Target, bacterial N5-carboxyaminoimidazole ribonucleotide mutase: MFVSIIMGSKSDSAHADKIDQKLKNFGIKCEKHVASAHKVPEKVLDILAKNEKKNEAICYITIAGRSNALSGFVAANTAYPVIACPPFADKTDMMLNINSTLQMPSDTPALTVLDAGNAALAAARILGLTEEKLLSSNRKYIKNLKSNF

Starting design, a 92-residue minibinder: SDDDENKLTDEKLKEVMDDVMDFADAYFLIKQLKYDKKLYKKFKEELSKNKDKFLEEAKKNSGGNVISAFIFLQKELIKFVEKFIEEEKKKQ

Predicted structure:
Amino acid sequence: MFVSIIMGSKSDSAHADKIDQKLKNFGIKCEKHVASAHKVPEKVLDILAKNEKKNEAICYITIAGRSNALSGFVAANTAYPVIACPPFADKTDMMLNINSTLQMPSDTPALTVLDAGNAALAAARILGLTEEKLLSSNRKYIKNLKSNF
Amino acid sequence: SDDDENKLTDEKLKEVMDDVMDFADAYFLIKQLKYDKKLYKKFKEELSKNKDKFLEEAKKNSGGNVISAFIFLQKELIKFVEKFIEEEKKKQ
Repeated sequence: MFVSIIMGSKSDSAHADKIDQKLKNFGIKCEKHVASAHKVPEKVLDILAKNEKKNEAICYITIAGRSNALSGFVAANTAYPVIACPPFADKTDMMLNINSTLQMPSDTPALTVLDAGNAALAAARILGLTEEKLLSSNRKYIKNLKSNF
Repeated sequence: SDDDENKLTDEKLKEVMDDVMDFADAYFLIKQLKYDKKLYKKFKEELSKNKDKFLEEAKKNSGGNVISAFIFLQKELIKFVEKFIEEEKKKQ
């Protein structure tokens, strides 16, 4: 199992690194790619096709600012779960990005999680459905959070 | 402070238009079912030809509000995508 992070631009690397760091705390492998759905949709499709050949459970996390085109395009071309985790500059940018994610065509199920740490946790929960050790780690994480209160 | 950030200026309208054009590109790619690079390029050219028309319509129909302009444009560009796809199907 692994998480495949696809970034629309190299400028999104810091956002992706936050997600990757959290995934490492759960022992989850992470692969990072830069591919723009608008400029080079062929590159996105190639990433998806190569991942299909790995015969592993995958969760995609897409990082694209402004209009979140990348998540819908990935969701239309894979059977694996897709989480949109866009960066944003302000509240207006955030609202427009979320609206774009929610208005994608029918049959393109992408999830949206705005917080980078929460996107990693969501991926861990999805992958933990078939990985008993990861499910146990997820339960332990929640227990530890509650013990801090 | 929300009123000031949501006020539609010419600069913000251009940013909104660029964002919604990116959304329309994604919507087209998804609806295409099978990726066709030549058709995608043609779509982007046709969308670009209509940019100024959409900008004028958004100015008239947004009540000076950035979010309203975005919602209006998104709805109009979905219609544009659907019409483009329908017309291309008739040629096949």

The target site spans helices and loops. It offers nonpolar surfaces, including Pro41, Ala69, Phe73, Leu96, Met104 and Pro105, among polar residues such as His38, Glu42, Arg66, Asn99 and Ser100. All structures and binding effects here are predicted by a model, and none is an experimental measurement.

Each mutant is made from and compared with the incumbent, the best design so far. Initially this is the starting design, which has no reliable predicted position on the target. Substitutions are always in the binder.

## Mutant 1

What happens with glutamate in place of Asp2, glutamine in place of Asn6 and methionine in place of Gln74?

Result: The combination is computed to be unfavorable. It lengthens two side chains in helix 1 and removes an amide from helix 4. Neither design docks reliably, so contacts cannot explain the difference.

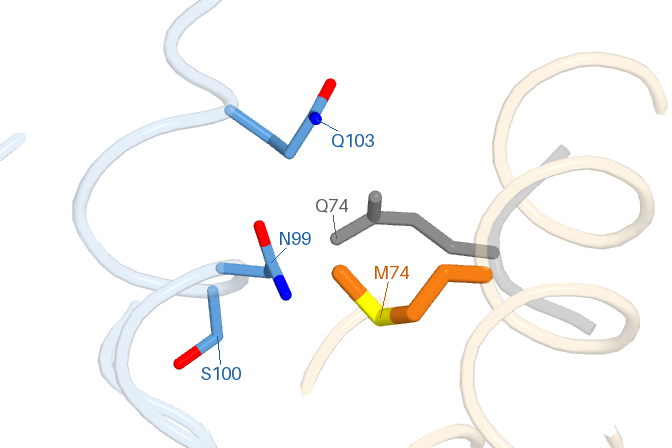
Methionine in place of Gln74 near target Asn99, Ser100 and Gln103, with the old side chain gray, the new one orange and target residues blue. Dashes in these pictures mark polar contacts in a single prediction; the text follows the consensus of the predictions, so the two can differ.

## Mutant 2

How does helix 2 take arginine in place of Ala26 and methionine in place of Ile30?

Result: This pair is computed to be unfavorable. It adds bulk, charge and flexibility, but the binding mode stays uncertain and neither substitution can be singled out.

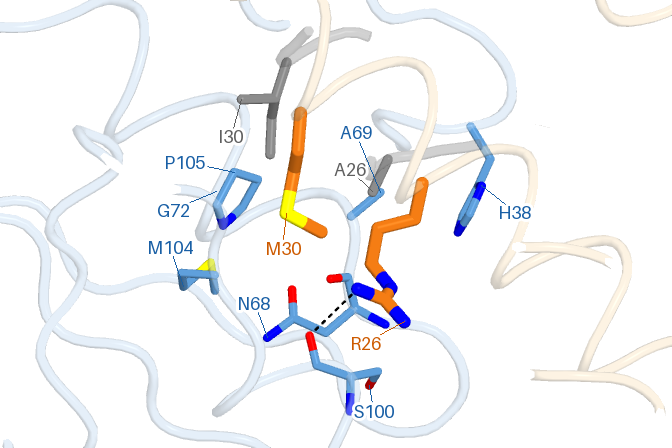
Arginine in place of Ala26 and methionine in place of Ile30, with target residues including His38, Ala69 and Pro105.

## Mutant 3

What does lysine in place of Asp22 do?

Result: Reversing this helix 2 charge is computed to be unfavorable. There is no dependable interface from which to read a cause.

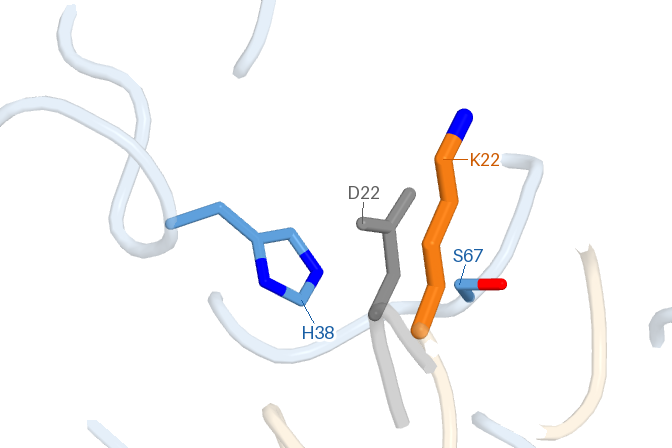
Lysine in place of Asp22, beside target His38 and Ser67.

## Mutant 4

Does glutamate in place of Asp19 make a difference?

Result: The substitution is computed to be about neutral. It keeps the charge in helix 2 while adding a methylene. Docking remains unresolved, and the incumbent stays.

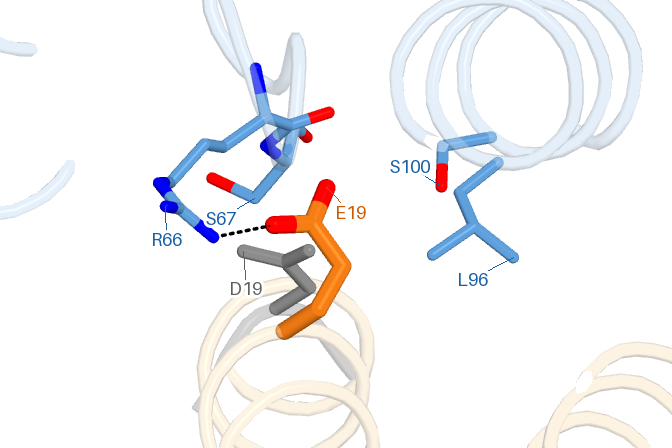
Glutamate in place of Asp19, with target Arg66, Ser67, Leu96 and Ser100.

## Mutant 5

What follows from alanine in place of Val16, glutamate in place of Asp25 and tyrosine in place of Leu29?

Result: Together, these helix 2 substitutions are computed to be unfavorable. One side chain shrinks and two grow, with no trustworthy contacts to show which matters.

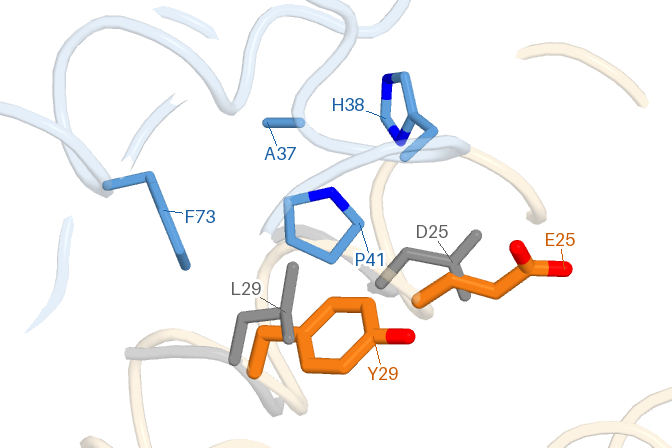
Glutamate in place of Asp25 and tyrosine in place of Leu29, with target Ala37, His38, Pro41 and Phe73.

## Mutant 6

How does methionine in place of Gln74 fare alone?

Result: It is computed to be unfavorable. A thioether cannot hydrogen-bond as an amide does, although no lost partner can be identified while the binder's placement is uncertain.

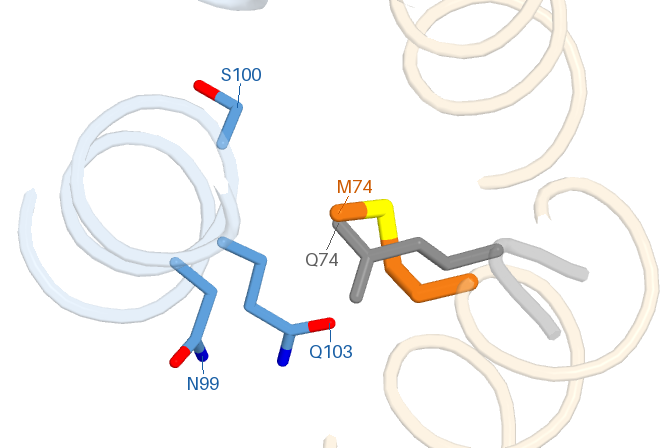
Methionine in place of Gln74, near target Asn99, Ser100 and Gln103.

## Mutant 7

What about glutamate in place of Asp2 with tryptophan in place of Phe23?

Result: The pair is computed to be favorable, and this mutant becomes the incumbent. The binder now has a defined position. Its Trp23, in helix 2, lies against target Ser67, Ala69, Ser100, Gln103 and Met104 and hydrogen-bonds to the Ser100 backbone. Tryptophan offers a ring NH that phenylalanine lacks, whereas binder Glu2 makes no consistent contact. The substitutions arrive together, however, so their contributions cannot be separated.

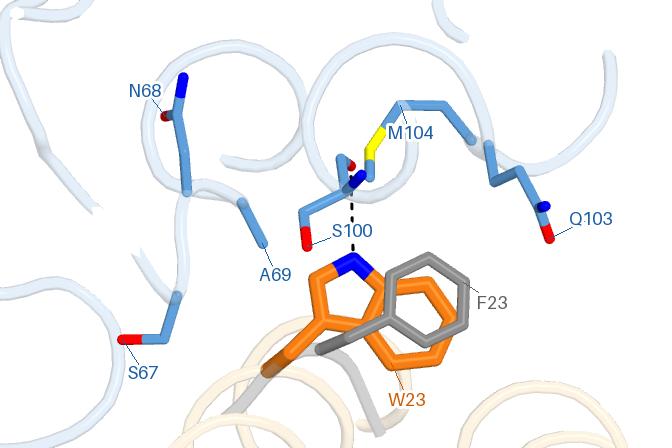
Tryptophan in place of Phe23, among target Ser67, Asn68, Ala69, Ser100, Gln103 and Met104.

## Mutant 8

What is the effect of glutamine in place of Phe70?

Result: It is computed to be strongly unfavorable. The incumbent's Phe70, in helix 4, rests against target Leu96 and Asn99, and the mutant no longer docks reliably. This particular incumbent may depend on the ring's packing.

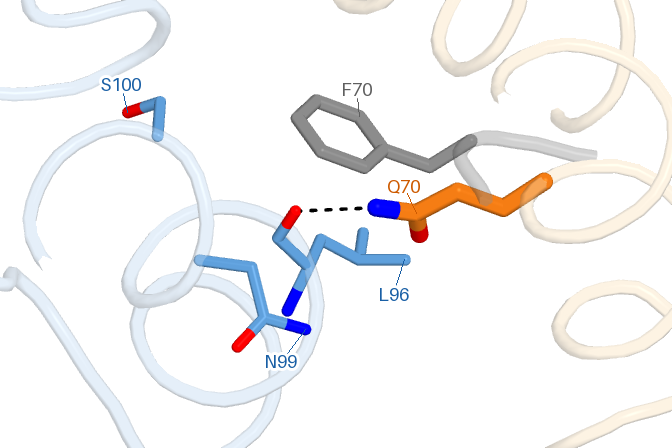
Glutamine in place of Phe70, beside target Leu96, Asn99 and Ser100.

## Mutant 9

How does the design respond to tyrosine in place of Ile30 and lysine in place of Tyr35?

Result: The change is computed to be strongly unfavorable, and the defined binding mode disappears. Binder Ile30 fits against target Gly72, Phe73 and Pro105, while Tyr35, in a binder loop, covers target Pro41, Glu42 and Leu45 and hydrogen-bonds to Glu42. Crowding at position 30 or loss of the ring at 35 could be responsible.

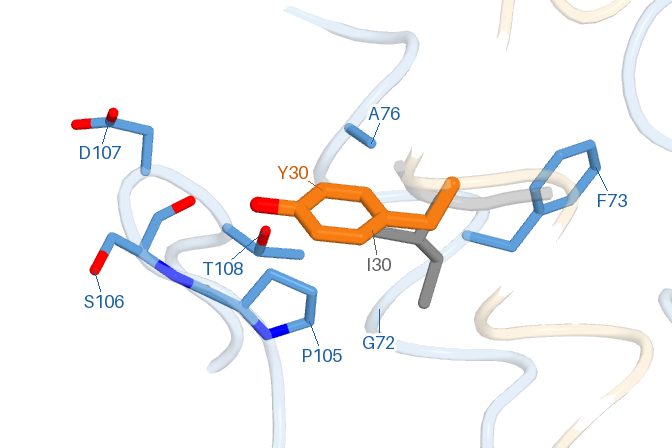
Tyrosine in place of Ile30, overlaid on the earlier design's pose, with target residues including Gly72, Phe73 and Pro105.

## Mutant 10

What comes of isoleucine in place of Asp22 and proline in place of Tyr40?

Result: This mutant is computed to be strongly unfavorable and cannot be placed reliably. Both original residues touch and hydrogen-bond to target His38, with Tyr40 reaching its backbone and also meeting target Pro41. Neither new side chain can supply those bonds, and proline may also disturb helix 3.

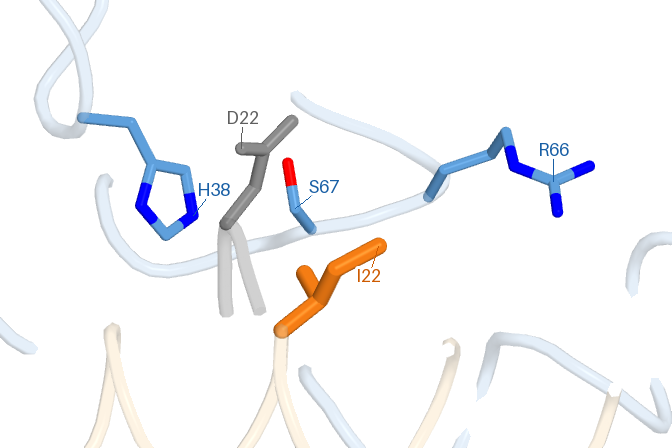
Isoleucine in place of Asp22, near target His38, Arg66 and Ser67.

## Mutant 11

How does methionine in place of Gln74 behave in the current incumbent?

Result: Here it is computed to be strongly unfavorable, and docking becomes uncertain. Binder Gln74 only grazes target Asn99, Ser100 and Gln103. These polar neighbors may prefer an amide, but such light contact hardly explains so large an effect.

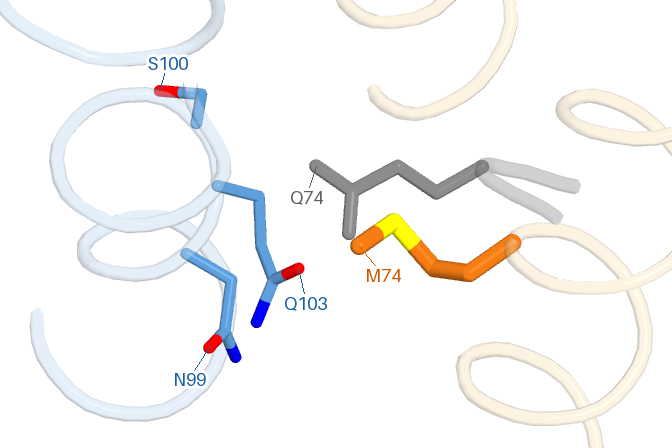
Methionine in place of Gln74, alongside target Asn99, Ser100 and Gln103.

## Mutant 12

What happens with valine in place of Ala26?

Result: The substitution is computed to be favorable and is carried forward. Alanine scarcely reaches target Ala37, His38 and Ala69, whereas valine sits against them, suggesting that its extra methyl groups fill a small gap. Binder Asp25 also gains packing and a hydrogen bond with target His38. Lost in exchange are the Asn6 hydrogen bond to target Thr92 and the packing of Asp19 and Trp23 against target Arg66 and Met104, respectively.

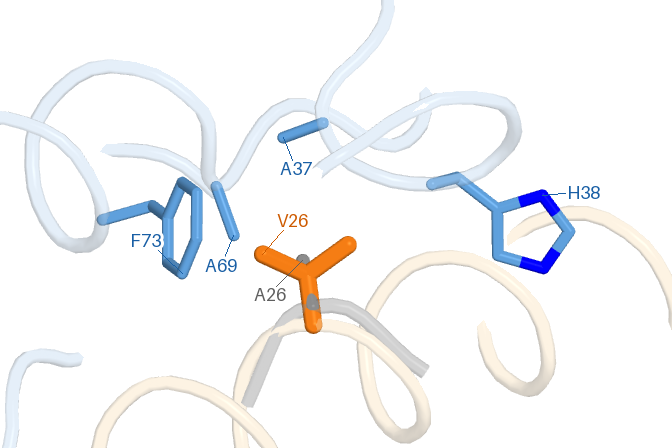
Valine in place of Ala26, with target Ala37, His38, Ala69 and Phe73.

## Mutant 13

What does asparagine in place of Gln74 do?

Result: The shorter amide is computed to be unfavorable. In this incumbent Gln74 hydrogen-bonds to target Ser100, while asparagine merely brushes target Gln103. Reach appears to matter as well as polarity. New packing of binder Asp19 against target Arg66, and Val26 against target Phe73, does not compensate.

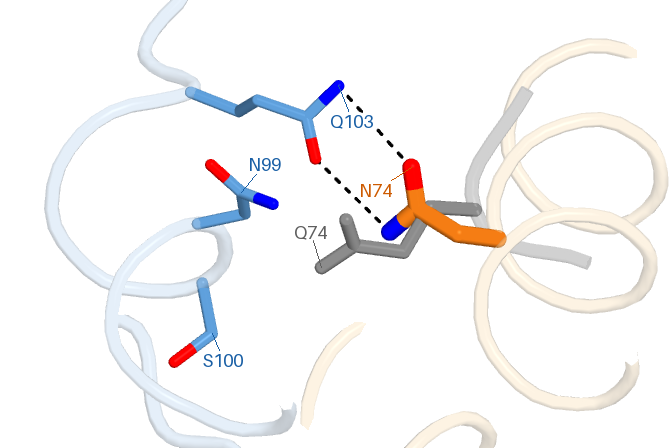
Asparagine in place of Gln74, near target Asn99, Ser100 and Gln103.

## Mutant 14

Does phenylalanine in place of Tyr35 make a difference?

Result: The effect is computed to be roughly neutral, so tyrosine stays. The ring still covers target Pro41, Glu42 and Leu45 but loses its hydrogen bond to Glu42. That bond seems dispensable, though gains elsewhere may mask a cost: binder Asn6, Trp23 and Val26 pick up contacts with target Thr92, Met104 and Phe73, respectively.

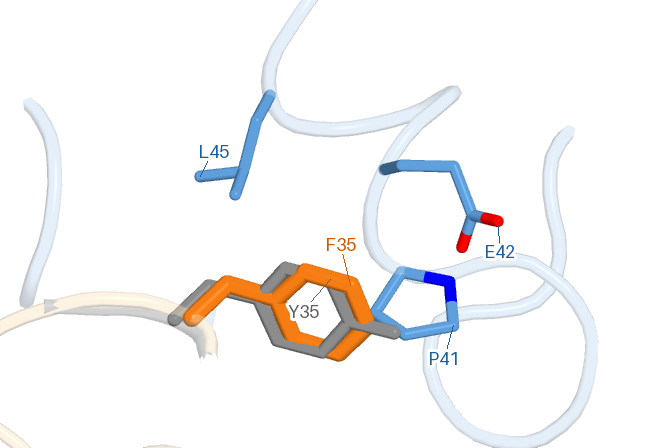
Phenylalanine in place of Tyr35, beside target Pro41, Glu42 and Leu45.

## Mutant 15

What about asparagine in place of Asp22 with phenylalanine in place of Val26?

Result: The pair is computed to be strongly unfavorable, leaving no dependable binding mode. Binder Asp22 hydrogen-bonds to target His38, and Val26 nestles against target Ala37, His38 and Ala69. A phenyl ring may overfill that space, or the lost charge may matter.

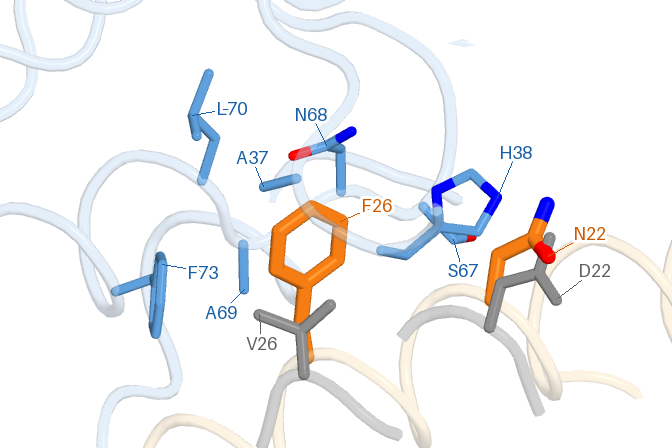
Asparagine in place of Asp22 and phenylalanine in place of Val26, with target residues including Ala37, His38, Ala69 and Phe73.

## Mutant 16

How does glutamine in place of Phe70 behave in the current incumbent?

Result: It is computed to be favorable and is kept. Like phenylalanine, glutamine rests against target Leu96. Binder Val16, Val26 and Gln74 gain packing with target Leu96, Phe73 and Gln103, respectively, although Gln74 loses its hydrogen bond to target Ser100.

This design differs from the strongly unfavorable mutant 8 only by Val26. Perhaps firmer packing by helix 2 makes the ring in helix 4 unnecessary.

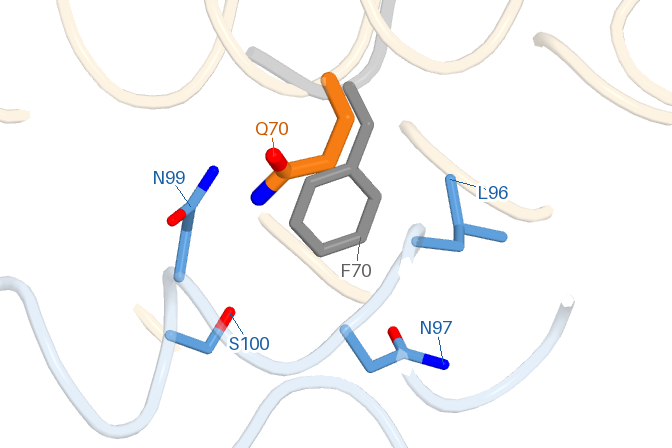
Glutamine in place of Phe70, with target Leu96, Asn97, Asn99 and Ser100.

## Mutant 17

What follows from glutamine in place of Asn6, tyrosine in place of Gln32 and leucine in place of Ile71?

Result: The combination is computed to be favorable and becomes the incumbent. Binder Leu71 settles against target Asn99, which isoleucine only skims. Gln6 newly brushes target Thr92 and Met95, while position 32 has no lasting contact before or after.

Binder Trp23 and Tyr27 gain packing with target Met104, and Gln70 gains a hydrogen bond to the backbone of target Leu96. Binder Glu5, Glu15 and Val16 lose interactions with target Thr92, Arg66 and Leu96, respectively. No single substitution can take the credit.

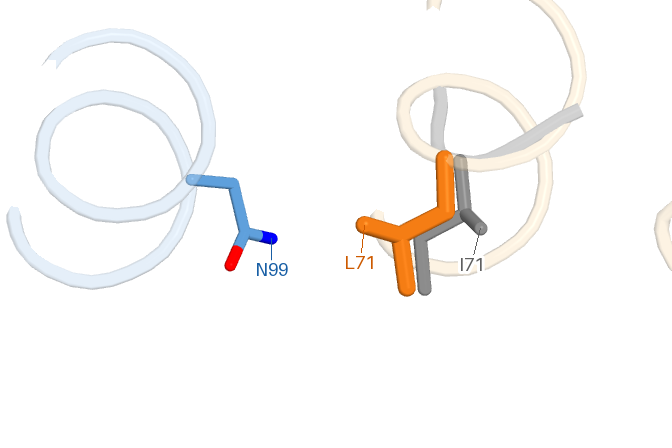
Leucine in place of Ile71, beside target Asn99.

## The overall best

Mutant 17 is computed to be far more favorable than the start, with a confidently predicted interface. It carries Glu2, Gln6, Trp23, Val26, Tyr32, Gln70 and Leu71.

Its sequence: SEDDEQKLTDEKLKEVMDDVMDWADVYFLIKYLKYDKKLYKKFKEELSKNKDKFLEEAKKNSGGNVISAQLFLQKELIKFVEKFIEEEKKKQ

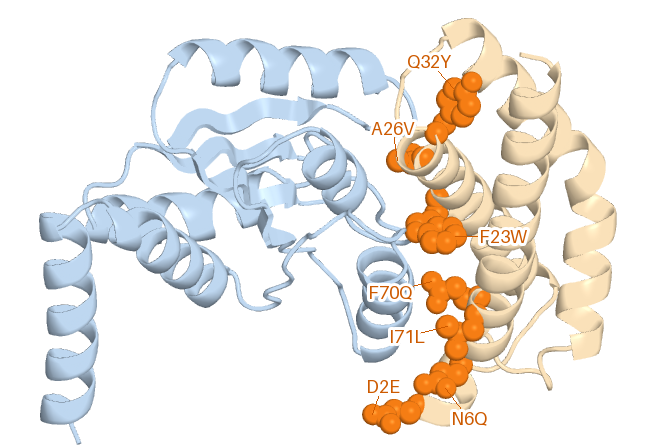
The final complex, with the target pale blue, the binder pale orange and side chains that differ from the start as orange spheres.

## What this target wants

The predictions favor an interface centered on binder helix 2. Tryptophan at 23 combines broad packing with a hydrogen bond to the backbone of target Ser100. Valine at 26 fits beside target Ala37 and Ala69, and isoleucine at 30 meets target Phe73 and Pro105. Aspartates at 22 and 25 engage target His38, while Asp19 forms a salt bridge with target Arg66.

Beyond that helix, the favored designs keep an aromatic ring at 35 against target Pro41 and Leu45, and a tyrosine at 40 bonded to the backbone of target His38. In helix 4, glutamines at 70 and 74 hydrogen-bond to target Asn99 and Ser100 in the final model, with binder Ile67 and Leu71 packing alongside.

The predictions argue against methionine or asparagine at 74 and lysine at 22. Bulky residues at 26 or 30, neutral ones at 22, lysine at 35 and proline at 40 are also suspect, though tested only in combinations. Context matters too: glutamine at 70 is favored only once valine occupies 26.